Scientist: The target is a DNA-binding protein from Streptococcus, possibly just one domain of it: MQRLEVYKNYQHLYDLRMAILLNLSTIYLYNQDRNMCKQICYTLLEDAKNKKSYDRLAICYVRIGICTDDSKLIQKGFSLLELTDETSMLAHLKKEVETYHQPKEI

The starting nanobody, numbered sequentially along its chain, is: QVQLVESGGGLVQSGDSLRLSCTASGRSISIFKMGWYRQAPGKRRELVADISVVRKIDYADSVKGRFTISRDNTKDTVYLQMNSLKPEDTAVYYCNALNLLPMNSYWGKGTQVTVSS

Colleague: All the structures and binding effects here are model predictions, so experiments might show something different.

Scientist: What happens with isoleucine in place of Leu98, in the nanobody's CDR3 loop?

Colleague: That mutant is predicted to bind much more weakly. Leucine rests against the target's His92, whereas isoleucine lies against Ser88 and Met89 instead. The backbone of the binder's Met103 also loses its hydrogen bond to the target's Arg56. Isoleucine branches closer to the backbone, which may keep it from reaching the histidine.

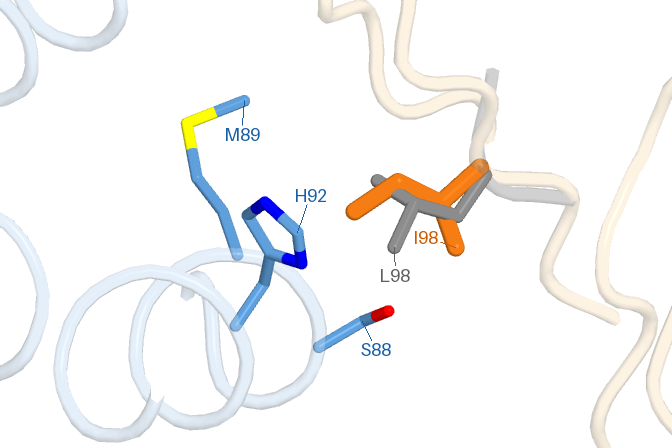
Isoleucine (orange) in place of Leu98 (gray), with the target's Ser88, Met89 and His92 in blue. In every panel, a dashed line is a polar contact in that particular model; the text goes by what most predictions agree on, which may be fewer bonds.

Scientist: And aspartate in place of Ser52, in CDR2?

Colleague: Predicted affinity is lower. Neither residue makes a lasting contact with the target, so the contacts don't explain the drop.

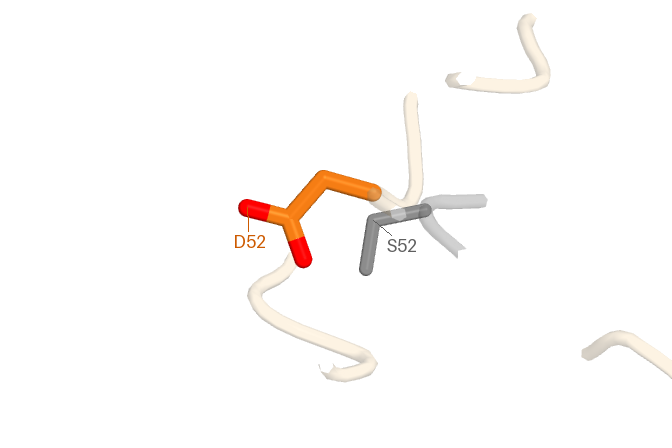
Aspartate in place of Ser52, with no target residue near enough to be drawn.

Scientist: Back in CDR3, what about threonine in place of Asn104?

Colleague: The swap is predicted to be neutral, and the parent sequence stays as it is. Asparagine hydrogen-bonds to the target's Arg56, while threonine only grazes Met89. The binder also loses the Met103 backbone bond to Arg56 and the packing of Trp107 against the target's Ser88. That suggests the bonds to Arg56 are dispensable here.

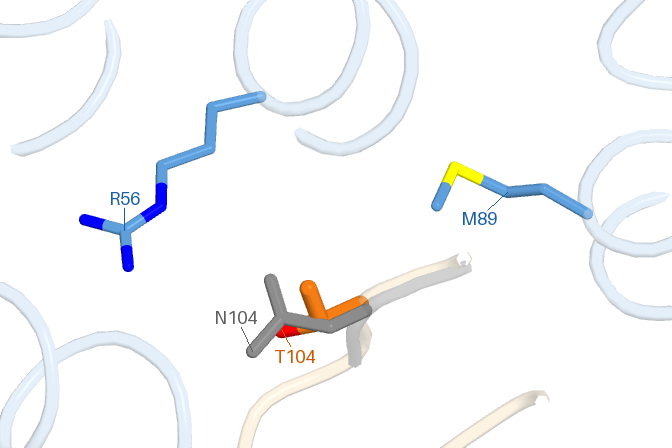
Threonine in place of Asn104, with the target's Arg56 and Met89.

Scientist: How does valine in place of Leu101 fare?

Colleague: It is predicted to be very harmful. Leucine packs against Asn23 and Thr26 on a target helix, but with valine the nanobody has no reliable modelled placement. A shorter side chain may be unable to cover that surface.

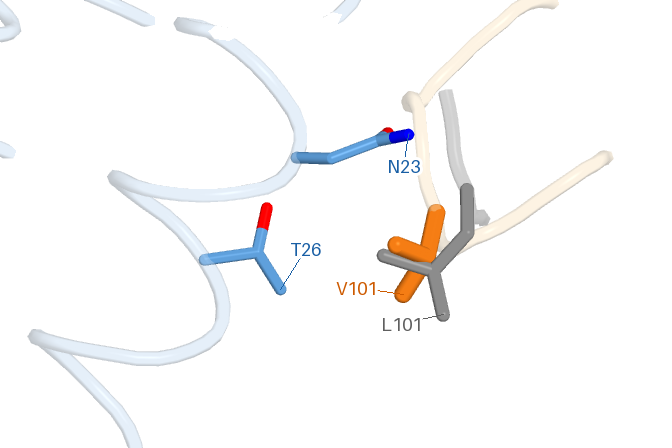
Valine in place of Leu101, with the target's Asn23 and Thr26.

Scientist: What does glycine in place of Ser105 do, further along the loop?

Colleague: It scores far below the parent sequence. The serine hydrogen-bonds to the target's Glu86, and glycine is left just brushing Met89. A hydroxyl is a good partner for a carboxylate, so losing it probably matters, and glycine may loosen the loop as well.

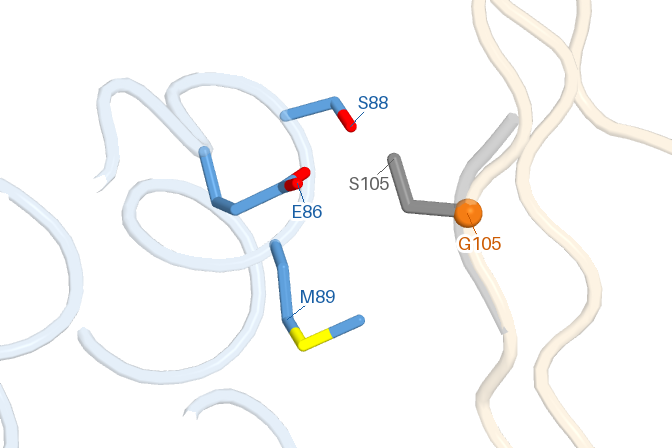
Glycine in place of Ser105, with the target's Glu86, Ser88 and Met89.

Scientist: Suppose we have phenylalanine in place of Leu98.

Colleague: This one is predicted to bind more tightly, and it becomes the parent sequence. The ring keeps leucine's contact with the target's His92 and adds Met89, while the binder's Leu100 gains packing against the target's Thr26 and Tyr30. There are losses too: the binder's Arg45 gives up its salt bridge and packing with the target's Asp85, and the Met103 backbone bond to Arg56 goes. The broader packing seems to outweigh them. Isoleucine also reaches Met89, so holding on to His92 may be what separates the two swaps.

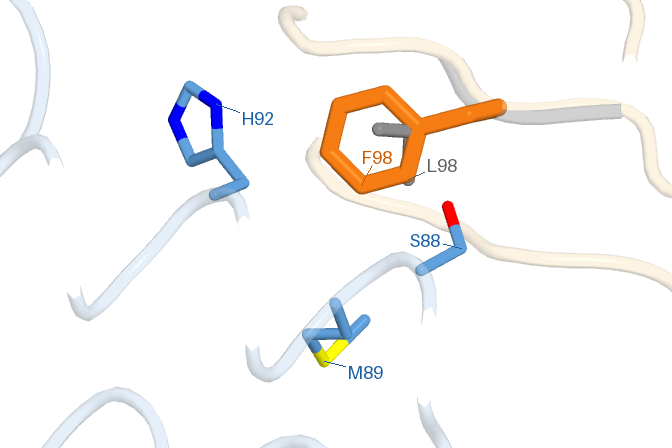
Phenylalanine in place of Leu98, with the target's Ser88, Met89 and His92.

Scientist: With Phe98 carried forward, what about arginine in place of Ser105?

Colleague: The swap is predicted to be strongly deleterious. Serine's bond to the target's Glu86 gives way to a complex with no dependable arrangement. Arginine could pair with a glutamate in principle, but it may be too long for this spot.

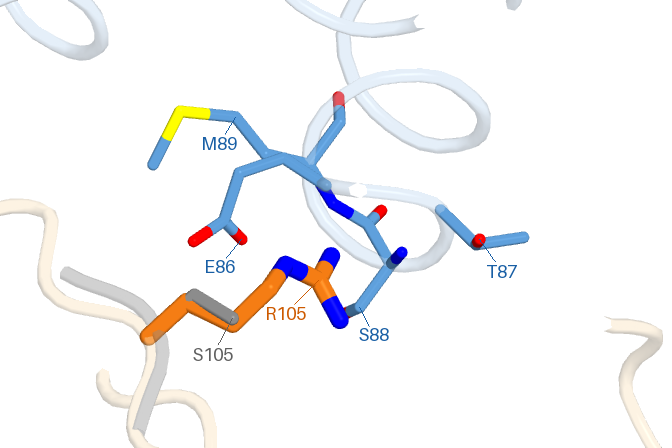
Arginine in place of Ser105, laid onto the parent's pose, with the target's Glu86, Thr87, Ser88 and Met89.

Scientist: And aspartate in place of Pro102, in the middle of CDR3?

Colleague: Predicted affinity is far lower. The proline makes only light contact with the target's Leu22 and Asn23, yet the aspartate mutant has no clear docking position. Proline restricts the backbone, so its job may be to shape the loop.

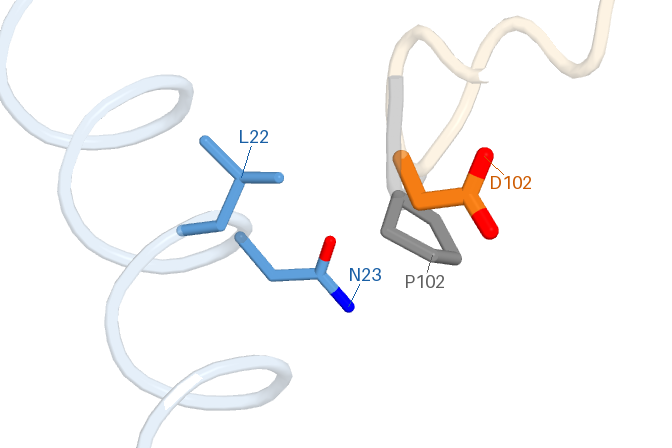
Aspartate in place of Pro102, laid onto the parent's pose, with the target's Leu22 and Asn23.

Scientist: What about valine in place of Pro102?

Colleague: That is also predicted to be very harmful. The light contact with Leu22 and Asn23 is again replaced by an uncertain placement. Valine is nonpolar and close to proline in size, so aspartate's charge is unlikely to be the whole explanation.

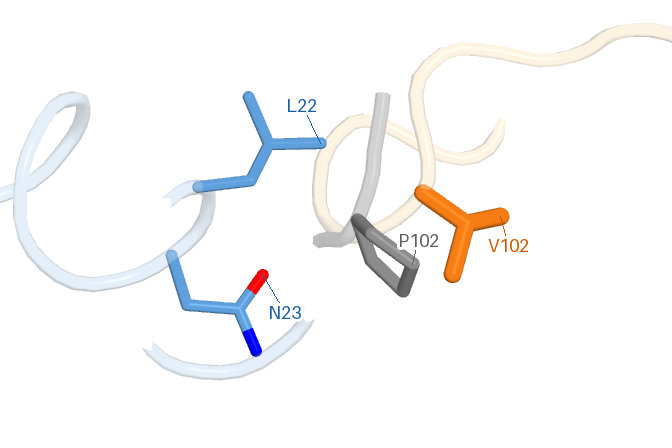
Valine in place of Pro102, with the target's Leu22 and Asn23.

Scientist: How does isoleucine in place of Leu101 compare?

Colleague: It is predicted to bind more weakly, though the drop is smaller than with valine at this position. Isoleucine keeps the target's Asn23 but loses Thr26. The binder's Met103 backbone and Asn104 gain hydrogen bonds to Arg56, while its Lys33 comes near the target's Lys95, a like charge. Reduced coverage of the helix is a plausible cause, and repulsion may add to it.

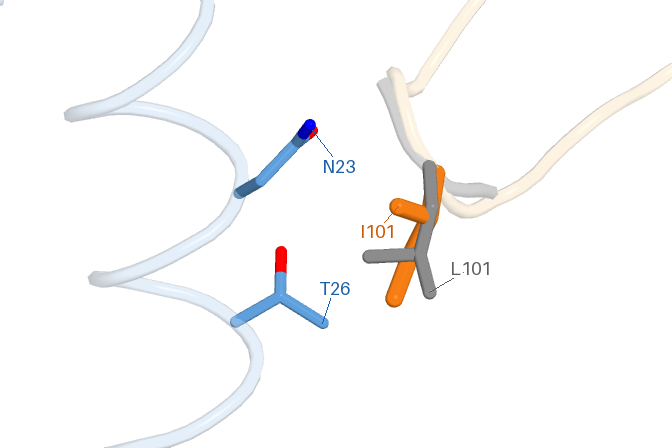
Isoleucine in place of Leu101, with the target's Asn23 and Thr26.

Scientist: And tryptophan in place of Leu101?

Colleague: The swap is predicted to be beneficial, and this mutant takes over as the parent sequence. Tryptophan retains the target's Asn23 and Thr26 and extends to Ile27. Its broad ring system suits that nonpolar side chain and the carbon-rich parts of the polar ones. Taken with valine and isoleucine, this suggests the position rewards covering more of the helix.

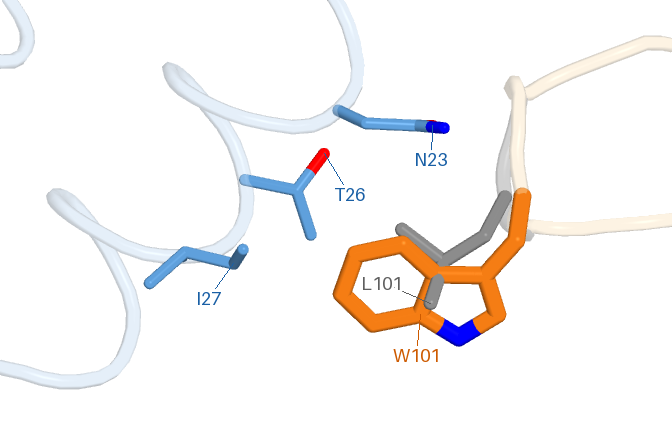
Tryptophan in place of Leu101, with the target's Asn23, Thr26 and Ile27.

Scientist: Now that the parent has Phe98 and Trp101, what does tyrosine in place of Ser105 do?

Colleague: It scores far below that parent, where serine hydrogen-bonds to both Glu86 and Ser88 of the target. With tyrosine, how the nanobody sits is unresolved. It has a hydroxyl too, but at the end of a bulky ring, probably too far out to make the same bonds.

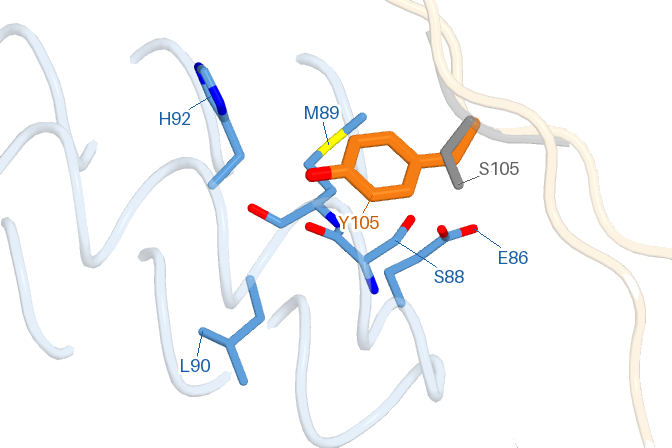
Tyrosine in place of Ser105, laid onto the parent's pose, with the target's Glu86, Ser88, Met89, Leu90 and His92.

Scientist: What about asparagine in place of Ser105?

Colleague: Predicted affinity is again much lower, with no trustworthy arrangement to replace the bonds to Glu86 and Ser88. Even a modest polar side chain is no substitute. Together with glycine, arginine and tyrosine, that points to a need for a small hydroxyl group close to the backbone.

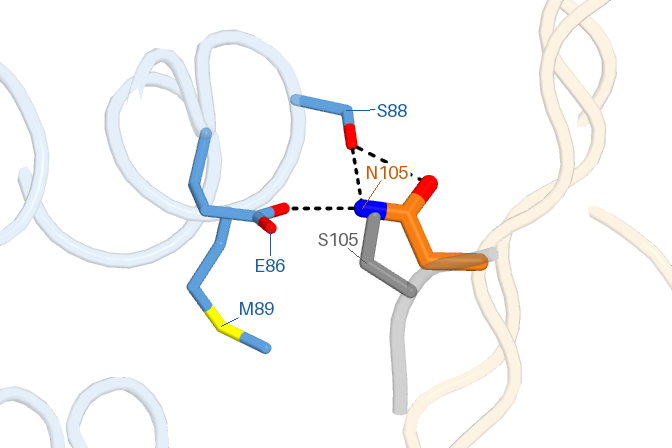
Asparagine in place of Ser105, with the target's Glu86, Ser88 and Met89.

Scientist: How does isoleucine in place of Pro102 turn out?

Colleague: It is predicted to be strongly deleterious. Proline packs against the target's Leu22, whereas isoleucine makes a backbone hydrogen bond to Arg56 instead. The binder's Met103 picks up Leu22 and Arg63, and its Asp58 forms a salt bridge with the target's Lys95. However, the binder's Leu100 leaves Thr26 and Tyr30, and Arg45 loses its bond to the backbone of the target's Asp85. Such scattered changes fit the idea that proline holds the loop in register.

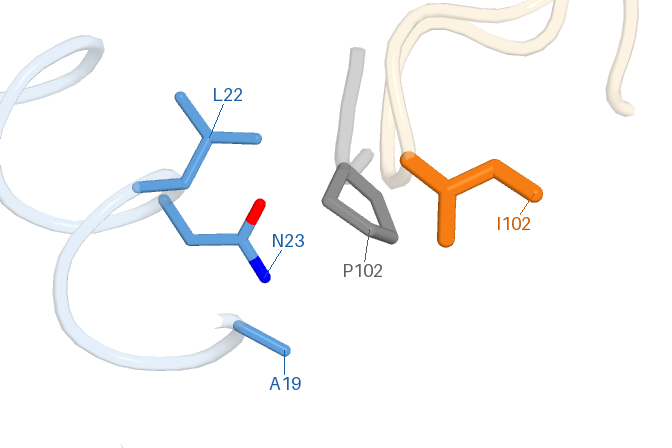
Isoleucine in place of Pro102, with the target's Ala19, Leu22 and Asn23.

Scientist: Next door, what about phenylalanine in place of Met103?

Colleague: That mutant is predicted to bind far more weakly. In this parent, methionine nestles among the target's Ile59, Met89, His92 and Leu93, with its backbone bonded to Arg56. Phenylalanine keeps all of that and adds Leu22, which the binder's Pro102 loses, while the binder's Ser105 gains contact with Met89. Those contacts alone don't account for so large a drop. Perhaps a rigid ring fits this mostly nonpolar pocket less comfortably than flexible methionine.

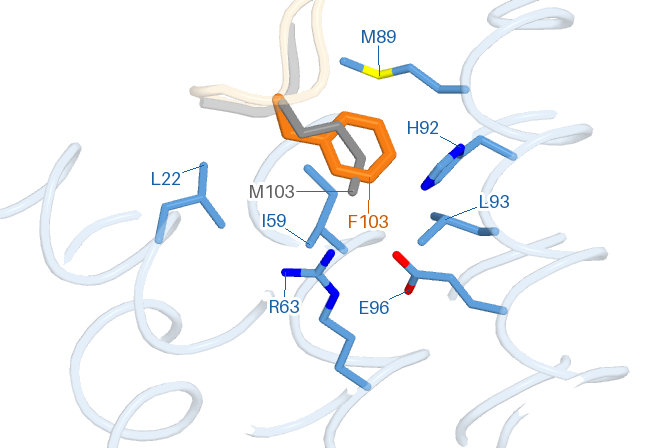
Phenylalanine in place of Met103, with the target's Leu22, Ile59, Arg63, Met89, His92, Leu93 and Glu96.

Scientist: And leucine in place of Asn96, at the base of CDR3?

Colleague: It is predicted to be very harmful. Asparagine hydrogen-bonds to the target's Ser88, but leucine cannot, and it finds no stable contact. The binder's Tyr37 also loses Ser88, and Phe98 loses His92. Its Arg45 exchanges the existing bond to the target's Asp85 for a backbone-to-backbone one, Arg44 bonds to the backbone of the target's Glu82, and Trp101 reaches Tyr30. These gains apparently cannot replace the polar anchor at Ser88.

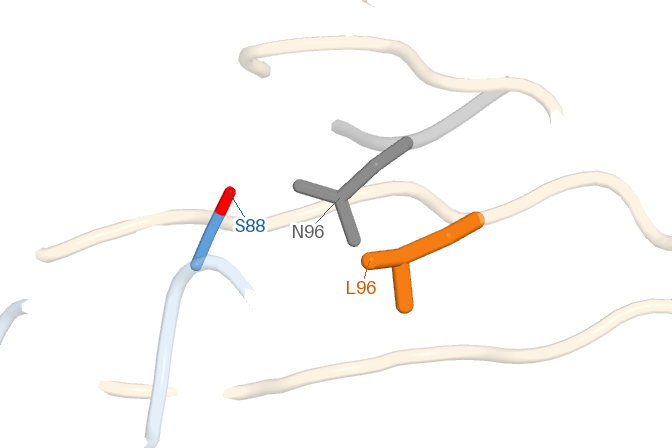
Leucine in place of Asn96, with the target's Ser88.

Scientist: Which design comes out best overall?

Colleague: The one with phenylalanine in place of Leu98 and tryptophan in place of Leu101. It scores far above the starting nanobody, and its interface is predicted with confidence.

Its sequence is: QVQLVESGGGLVQSGDSLRLSCTASGRSISIFKMGWYRQAPGKRRELVADISVVRKIDYADSVKGRFTISRDNTKDTVYLQMNSLKPEDTAVYYCNAFNLWPMNSYWGKGTQVTVSS

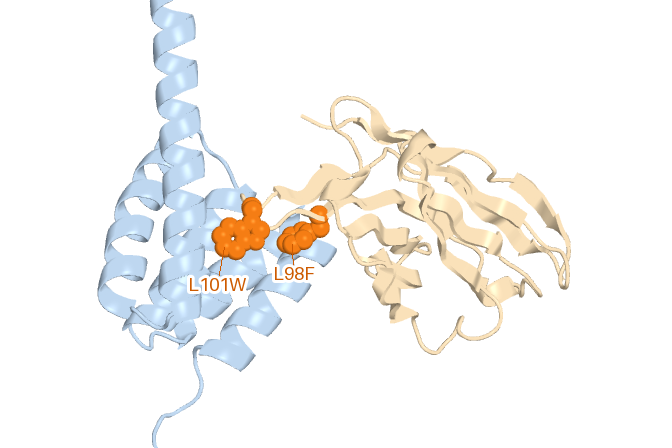
The final complex, with the target in pale blue, the binder in pale orange and the side chains that differ from the start as orange spheres.

Scientist: So what does this target want from a binder?

Colleague: The predictions favor a CDR3 that spreads nonpolar side chains over the target's helices. That means an aromatic ring at binder position 98 against Met89 and His92, a large one at 101 across Asn23, Thr26 and Ile27, and methionine at 103 among Ile59, Met89, His92 and Leu93. Proline at 102 appears to hold the loop's shape. Leu100 adds packing on Thr26, Tyr30 and His92, though no swap tests it.

They also favor compact polar partners for the target's Glu86 and Ser88, namely serine at 105 and asparagine at 96. The framework's Tyr37, Arg45 and Trp107, also untested, support the target's stretch from Asp85 to Ser88. Position 104 tolerates threonine, and extra bonds to Arg56 do not reliably help.

The swaps to avoid are isoleucine at 98, valine or isoleucine at 101, phenylalanine at 103, leucine at 96, aspartate at 52, and every replacement tried for Pro102 or Ser105. Added bulk is predicted to help at 98 and 101, where it extends existing packing, but more contact alone is no guarantee of a better design.